# Minibinder design against the ryanodine receptor Ryr

The target is the ryanodine receptor Ryr from Siminovitchia acidinfaciens, possibly a single domain of it.

Target sequence: MELREQAENSHEVWALQRVDEGWTYGKKRDDQQKHHPNLLPYSQLKEDEKDYVRNTAMETLKTVISLGYEIRRR

Starting binder: QNVLDWKALKLLTKLALILRYAKDDKKAKAKAIKELVKEVKNMPGISSESANKIIFAFLMVFLGIKRDDDDDDDDDQ

Here is the predicted structure of the unmutated complex.
């Protein structure tokens, strides 16, 4: 739950920021036309792309723990 | 006694995604780094030293700044 909820929320915030910058969905990343394959709702991402977002969330957690932080779950 | 709450972790994960997606675009990279620095330094209760440690760790982990960059031209040696 924690990592998946973190991943979903972070993806949605990232996606909104990209849309605000003029990006749209495209099947392949295209920086010239501002297309990105992950500009979909999280639930509609392919499993490989969901794995990428979840991996980013896990690496973020690992990184802060390696710096000596503890996560309060409130 | 460094404790992060769930809200701070969500912020850091967003910043990590921004960094990862900016890797090939110098303008996007500079913007992502500036955002990371600003948001981390504004985290409640964080010291400047702790903020710098988080910032450097994220640059290394998510922008791919690694030792293999050192092998070729030794970082302005």
């Amino acid at each position: 739950m924690e990592l998946r909820e973190q991943a979903e929320n972070s993806h949605e915030v990232w996606a909104l920021q990209r849309v605000d910058e003029g990006w749209t969905y495209g099947k392949k990343r295209d920086d010239q036309q501002k297309h990105h394959p992950n500009l979909l709702p999280y639930s509609q991402l392919k499993e490989d792309e969901k794995d990428y977002v979840r991996n980013t969330a896990m690496e973020t957690l690992k990184t802060v723990i390696s710096l000596g932080y503890e996560i309060r779950r409130r | 006694q460094n404790v992060l709450d769930w809200k701070a972790l969500k912020l850091l994960t967003k910043l990590a995604l921004i960094l990862r997606y900016a890797k090939d675009d110098k303008k996007a990279k500079a913007k992502a780094i500036k955002e990371l620095v600003k948001e981390v330094k504004n985290m409640p209760g964080i010291s400047s030293e702790s903020a710098n440690k988080i910032i450097f760790a994220f640059l290394m982990v998510f922008l791919g700044i690694k030792r293999d960059d050192d092998d070729d031209d030794d970082d302005d040696q």

All structures and binding outcomes here were computed, not measured.

## 1. L17S and Y21V

The first design combined L17S and Y21V, and the prediction was greatly reduced binding against the starting binder, which remained the reference. In binder helix 1, L17 had packed on target S10 and T56, and Y21 on target W14, H36 and Y52. The variant could not be placed reliably, perhaps because the smaller side chains left this surface uncovered.

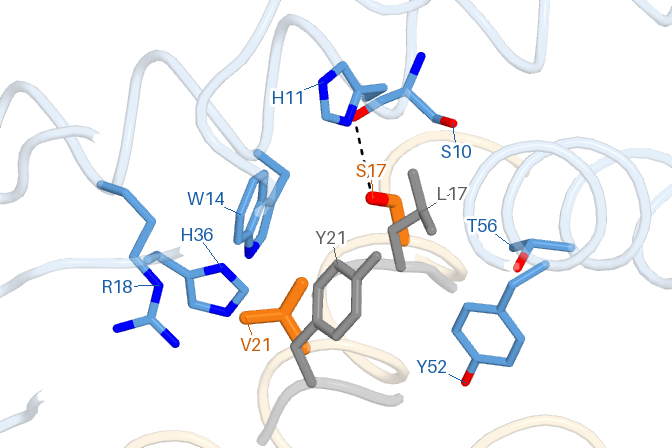
Y21V and L17S near target W14, Y52 and T56, with old side chains gray, new ones orange and target residues blue. Dashes in these pictures mark polar contacts in a single prediction; some don't hold up in repeat predictions, and the text doesn't count them.

## 2. W6E and F58L

Versus the reference, W6E with F58L was predicted to be an equally good binder. In helix 1, W6 had touched target E2 and Q6 and made a backbone hydrogen bond with R72; glutamate lay against target M1 and R73 instead. In helix 3, leucine kept F58's contact with target T63 but lost T60 and V64. Neither ring appeared essential, though neither change was kept.

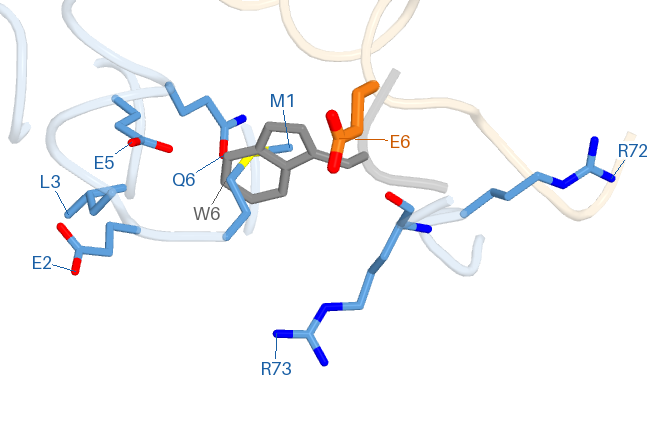
W6E beside target M1, E2, Q6, R72 and R73.

## 3. F62V

The F62V variant was predicted to bind less strongly. F62, in helix 3, had rested on target E59 and T60, and with valine no dependable complex emerged. This lone change suggested that a short, branched side chain could not replace the ring's broad packing surface.

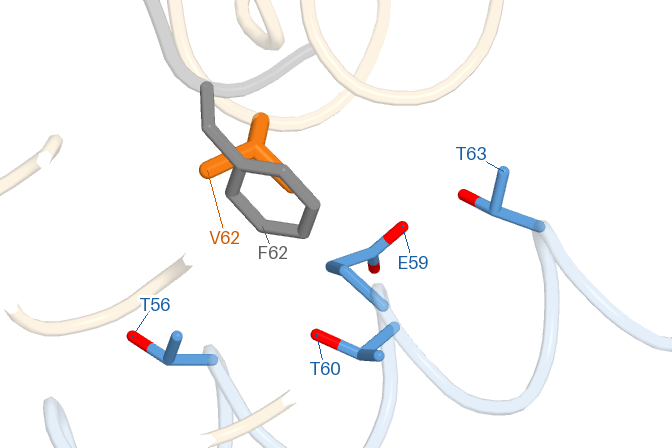
F62V opposite target E59 and T60.

## 4. R20E

Next came R20E, predicted to leave binding about the same. R20, in helix 1, had packed on target Y52 and T56 and hydrogen-bonded to N55 and T56. Glutamate engaged only target Y52, through packing and a new hydrogen bond, which may have offset the losses. The reference stood.

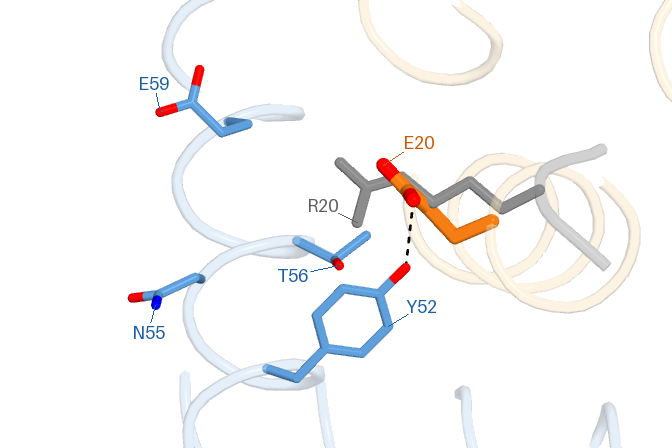
R20E near target Y52, N55 and T56.

## 5. L4F and K10R

Against the reference, L4F with K10R was modelled as the weaker binder. L4, in the binder's N-terminal loop, had nestled against target V64, Y69 and I71, its backbone hydrogen-bonded to E70 and R72. K10, in helix 1, had touched target N9. The variant's placement was uncertain; the ring may have crowded L4's site, but K10R could also have contributed.

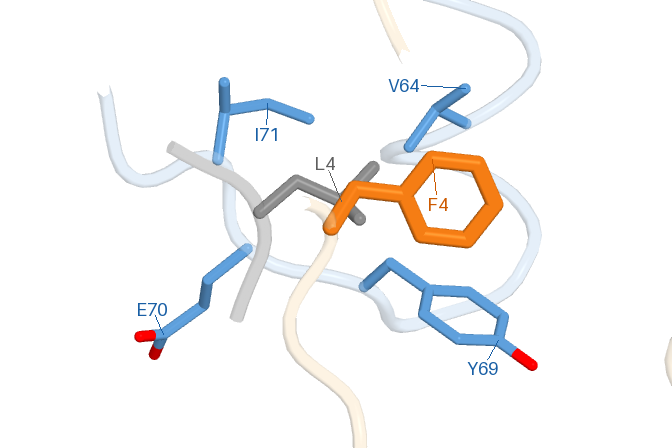
L4F among target V64, Y69, E70 and I71.

## 6. V61H

The V61H variant was expected to bind about as strongly as the reference. V61, in helix 3, had only grazed target T63. Histidine packed against target E59 and hydrogen-bonded to it, but an extra polar contact at the interface's edge evidently added little. It was not retained.

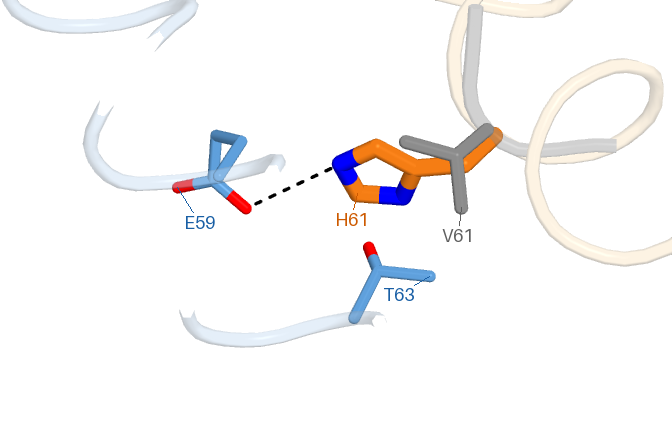
V61H beside target E59 and T63.

## 7. Y21R

For Y21R, the prediction was enhanced binding. Tyrosine had packed on target W14, H36 and Y52. Arginine kept the W14 contact, hydrogen-bonded to target H11 and formed a salt bridge with target E49. Its long chain and positive tip seemed to suit a site with an aromatic ring beside an acid. This design became the reference.

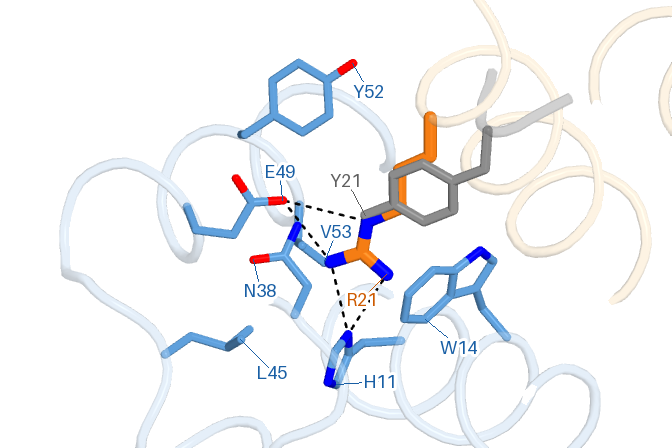
Y21R among target H11, W14, E49 and Y52.

## 8. L4I and R21E

Versus the new reference, L4I with R21E was predicted to be the weaker binder. Isoleucine preserved leucine's packing and backbone bonds. Glutamate at 21 gave up target H11, W14 and E49 for a salt bridge with R29 and a hydrogen bond to H36. The charge reversal was the likelier cause, although the changes were not separated.

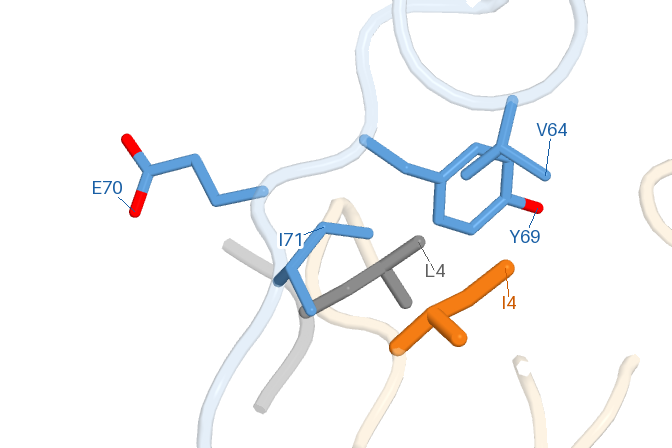
L4I against target V64, Y69 and I71.

## 9. N2T and L17Y

The variant with N2T and L17Y was computed to bind less strongly. In the N-terminal loop, threonine kept N2's packing on target Y69 and backbone bond to E70. Tyrosine at 17 retained leucine's partners, reached target W14 and hydrogen-bonded to H11, while binder R21 lost its own bond to that histidine. The larger side chain may have competed with a useful neighbor.

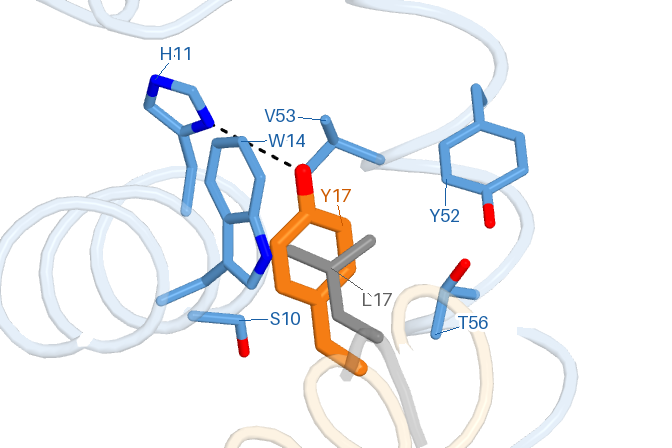
L17Y near target S10, H11, W14 and V53.

## 10. W6E and T13I

W6E returned alongside T13I, and the prediction was improved binding. In helix 1, T13 had packed on target Q6, S10 and A57; isoleucine touched Q6, A57 and T60. E6 lost tryptophan's contacts and sat near the like charge of target E2. Better nonpolar packing at 13 was therefore the more plausible explanation, though untested alone. Both changes entered the reference.

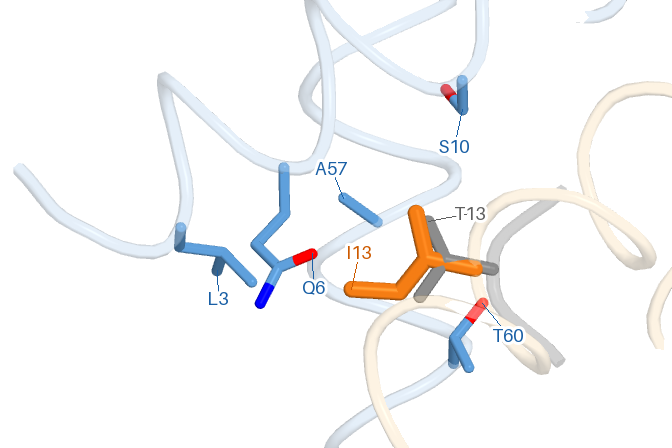
T13I facing target Q6, A57 and T60.

## 11. R21H and V61N

Compared with that reference, R21H with V61N was predicted to be a much weaker binder. Histidine packed on target W14 and Y52 but lacked arginine's links to H11 and E49. Asparagine at 61 added a hydrogen bond to target T63. Since position 61 had already tolerated a polar residue, suspicion fell mainly on the shorter, largely neutral histidine at 21.

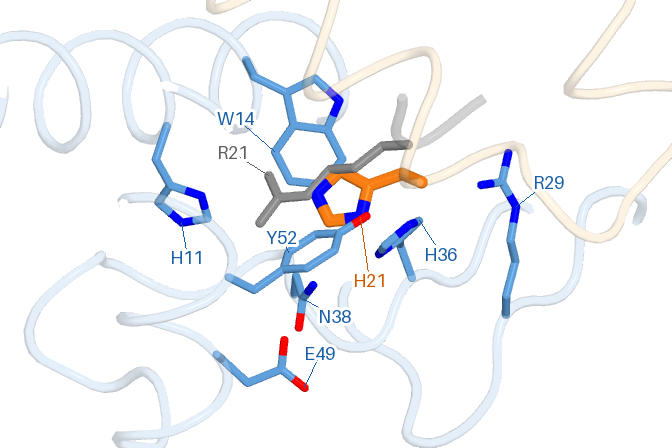
R21H near target H11, W14, E49 and Y52.

## 12. L9K and R21H

The variant with L9K and R21H was expected to bind far less strongly. L9, in helix 1, had packed on target L61 and I71, nonpolar neighbors ill suited to a charged lysine. Removing R21 also took away its salt bridge with target E49. No trustworthy pose was found, and either change could have been responsible.

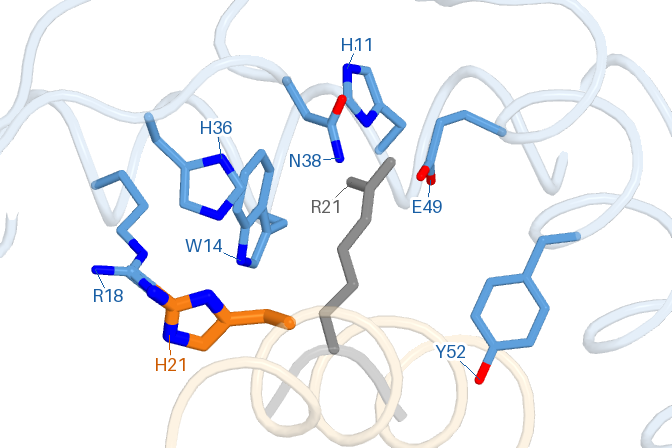
R21H beside target H11, W14 and E49.

## 13. L12A and I54Y

For L12A with I54Y, the prediction was sharply reduced binding. L12, in helix 1, had only brushed target T60 and V64, while I54, in helix 3, had packed on target L67 and Y69. The complex could not be modelled with confidence. Alanine may have left a gap, or tyrosine may have been too bulky.

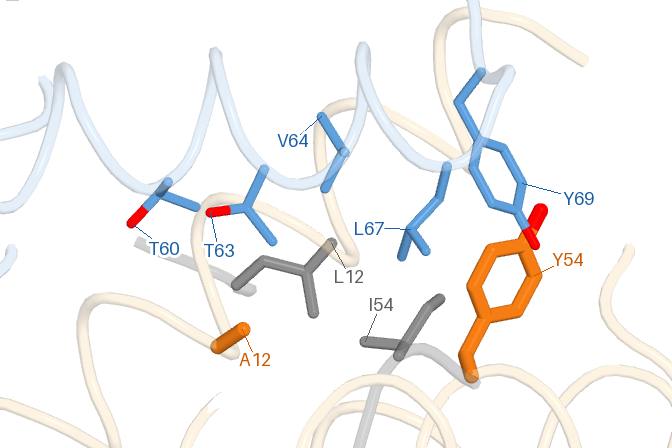
I54Y and L12A near target T60, V64, L67 and Y69, with the variant laid onto the earlier design's pose.

## 14. A16S and I54V

Versus the reference, A16S with I54V was modelled as the weaker binder. A16, in helix 1, had scarcely met target T56 and T60, and serine gained a hydrogen bond to T60. Valine at 54 kept target L67 but lost Y69, as did binder L4. Thinner packing around that tyrosine may have outweighed the new bond.

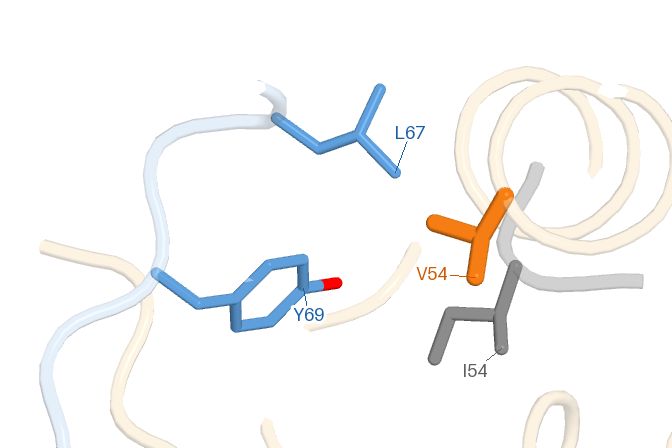
I54V beside target L67 and Y69.

## 15. R20Q

The R20Q variant was predicted to bind less strongly. Glutamine still packed on and hydrogen-bonded to target Y52 and T56, but lost N55. Binder L9 also lost target L61, and binder L17 lost target Y52. Arginine's reach may have mattered in this reference, although the contacts did not explain why R20E had been tolerated earlier.

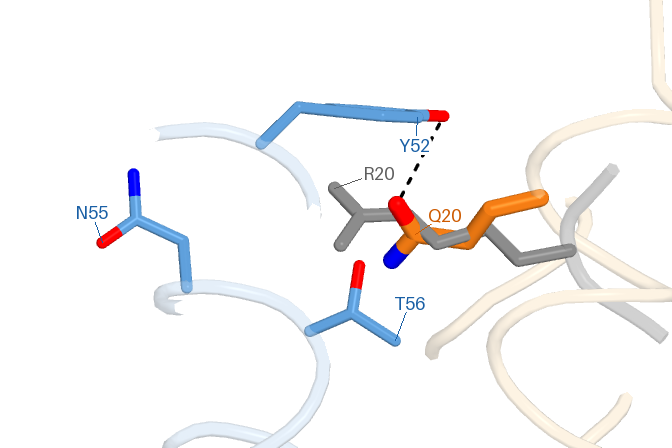
R20Q near target Y52, N55 and T56.

## 16. V3I and R20E

R20E was revisited with V3I, and the prediction was reduced binding. In the N-terminal loop, isoleucine packed on target R72 just as valine had. Glutamate held target Y52 but lost N55 and T56. The contrast with design 4 could have reflected V3I or the changes adopted since, including the neighboring R21.

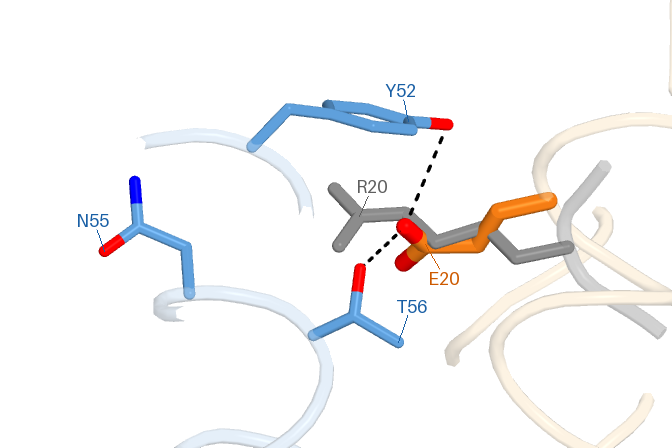
R20E opposite target Y52, N55 and T56.

## 17. L4P and R21H

Against the reference, L4P with R21H was predicted to be a far weaker binder. No reliable pose emerged. Proline lacks a backbone NH, so it could not fully reproduce L4's pairing with target E70 and R72. However, every design containing R21H had fared very poorly, leaving proline's share unclear.

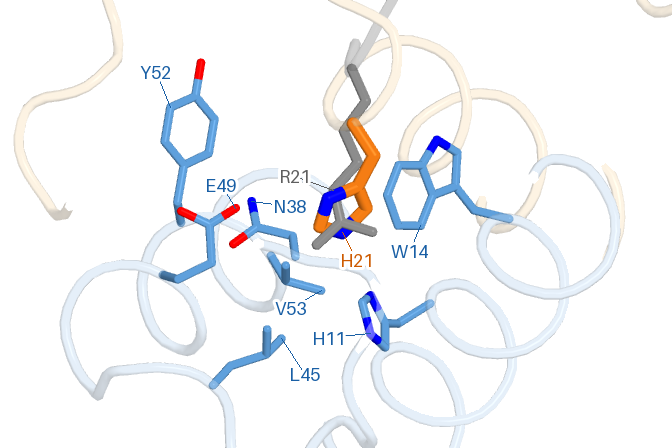
R21H among target H11, W14, E49 and Y52.

## 18. K10T and A22N

The variant with K10T and A22N was computed to bind much more strongly. K10 had only packed on target Q6; threonine hydrogen-bonded to Q6 and packed on N9 and S10, with a backbone bond to S10. A22, in helix 1, had lacked a stable partner, whereas asparagine hydrogen-bonded to target R18 and R29. Both short polar side chains seemed well matched to their neighbors, though their contributions were not separated. Both were kept.

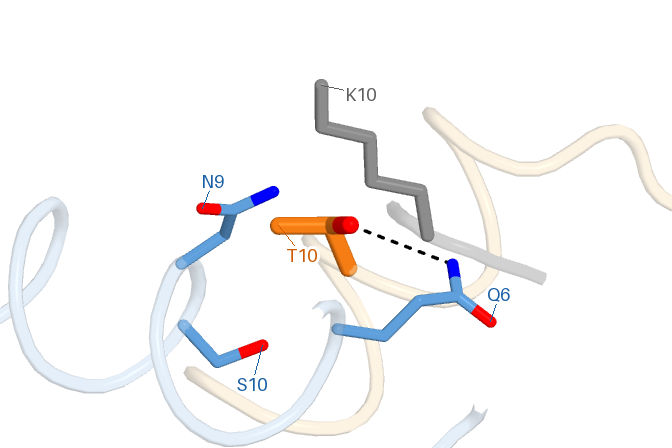
K10T beside target Q6, N9 and S10.

## What the predictions favor

Design 18 was the best overall, carrying W6E, K10T, T13I, Y21R and A22N. It had a confidently modelled interface and was predicted to bind far better than the starting binder.

Final binder: QNVLDEKALTLLIKLALILRRNKDDKKAKAKAIKELVKEVKNMPGISSESANKIIFAFLMVFLGIKRDDDDDDDDDQ

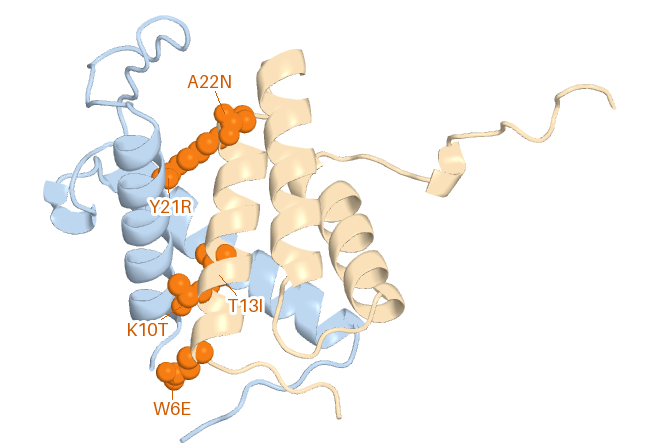
The whole final complex, with the target pale blue, the binder pale orange and side chains that differ from the start as orange spheres.

Binder helix 1 carried most of the interface. The clearest preference was for arginine at 21, lying on target W14 and reaching H11 and E49. The predictions also favored aliphatic residues at 9, 13 and 17, arginine at 20 against target Y52, N55 and T56, and, as a pair, threonine at 10 and asparagine at 22.

Elsewhere, they favored keeping L4 against target V64, Y69 and I71 with its backbone pairing intact, I54 against target Y69, and F62 over target E59 and T60. Binder positions 6, 58 and 61 appeared more forgiving.

F62V and R20Q were each predicted to weaken binding on their own. Paired changes argued less directly against histidine, glutamate or valine at 21, charge at 9, proline or phenylalanine at 4, and resizing 17 or 54. New hydrogen bonds looked most useful when they left the existing packing and R21's partners in place.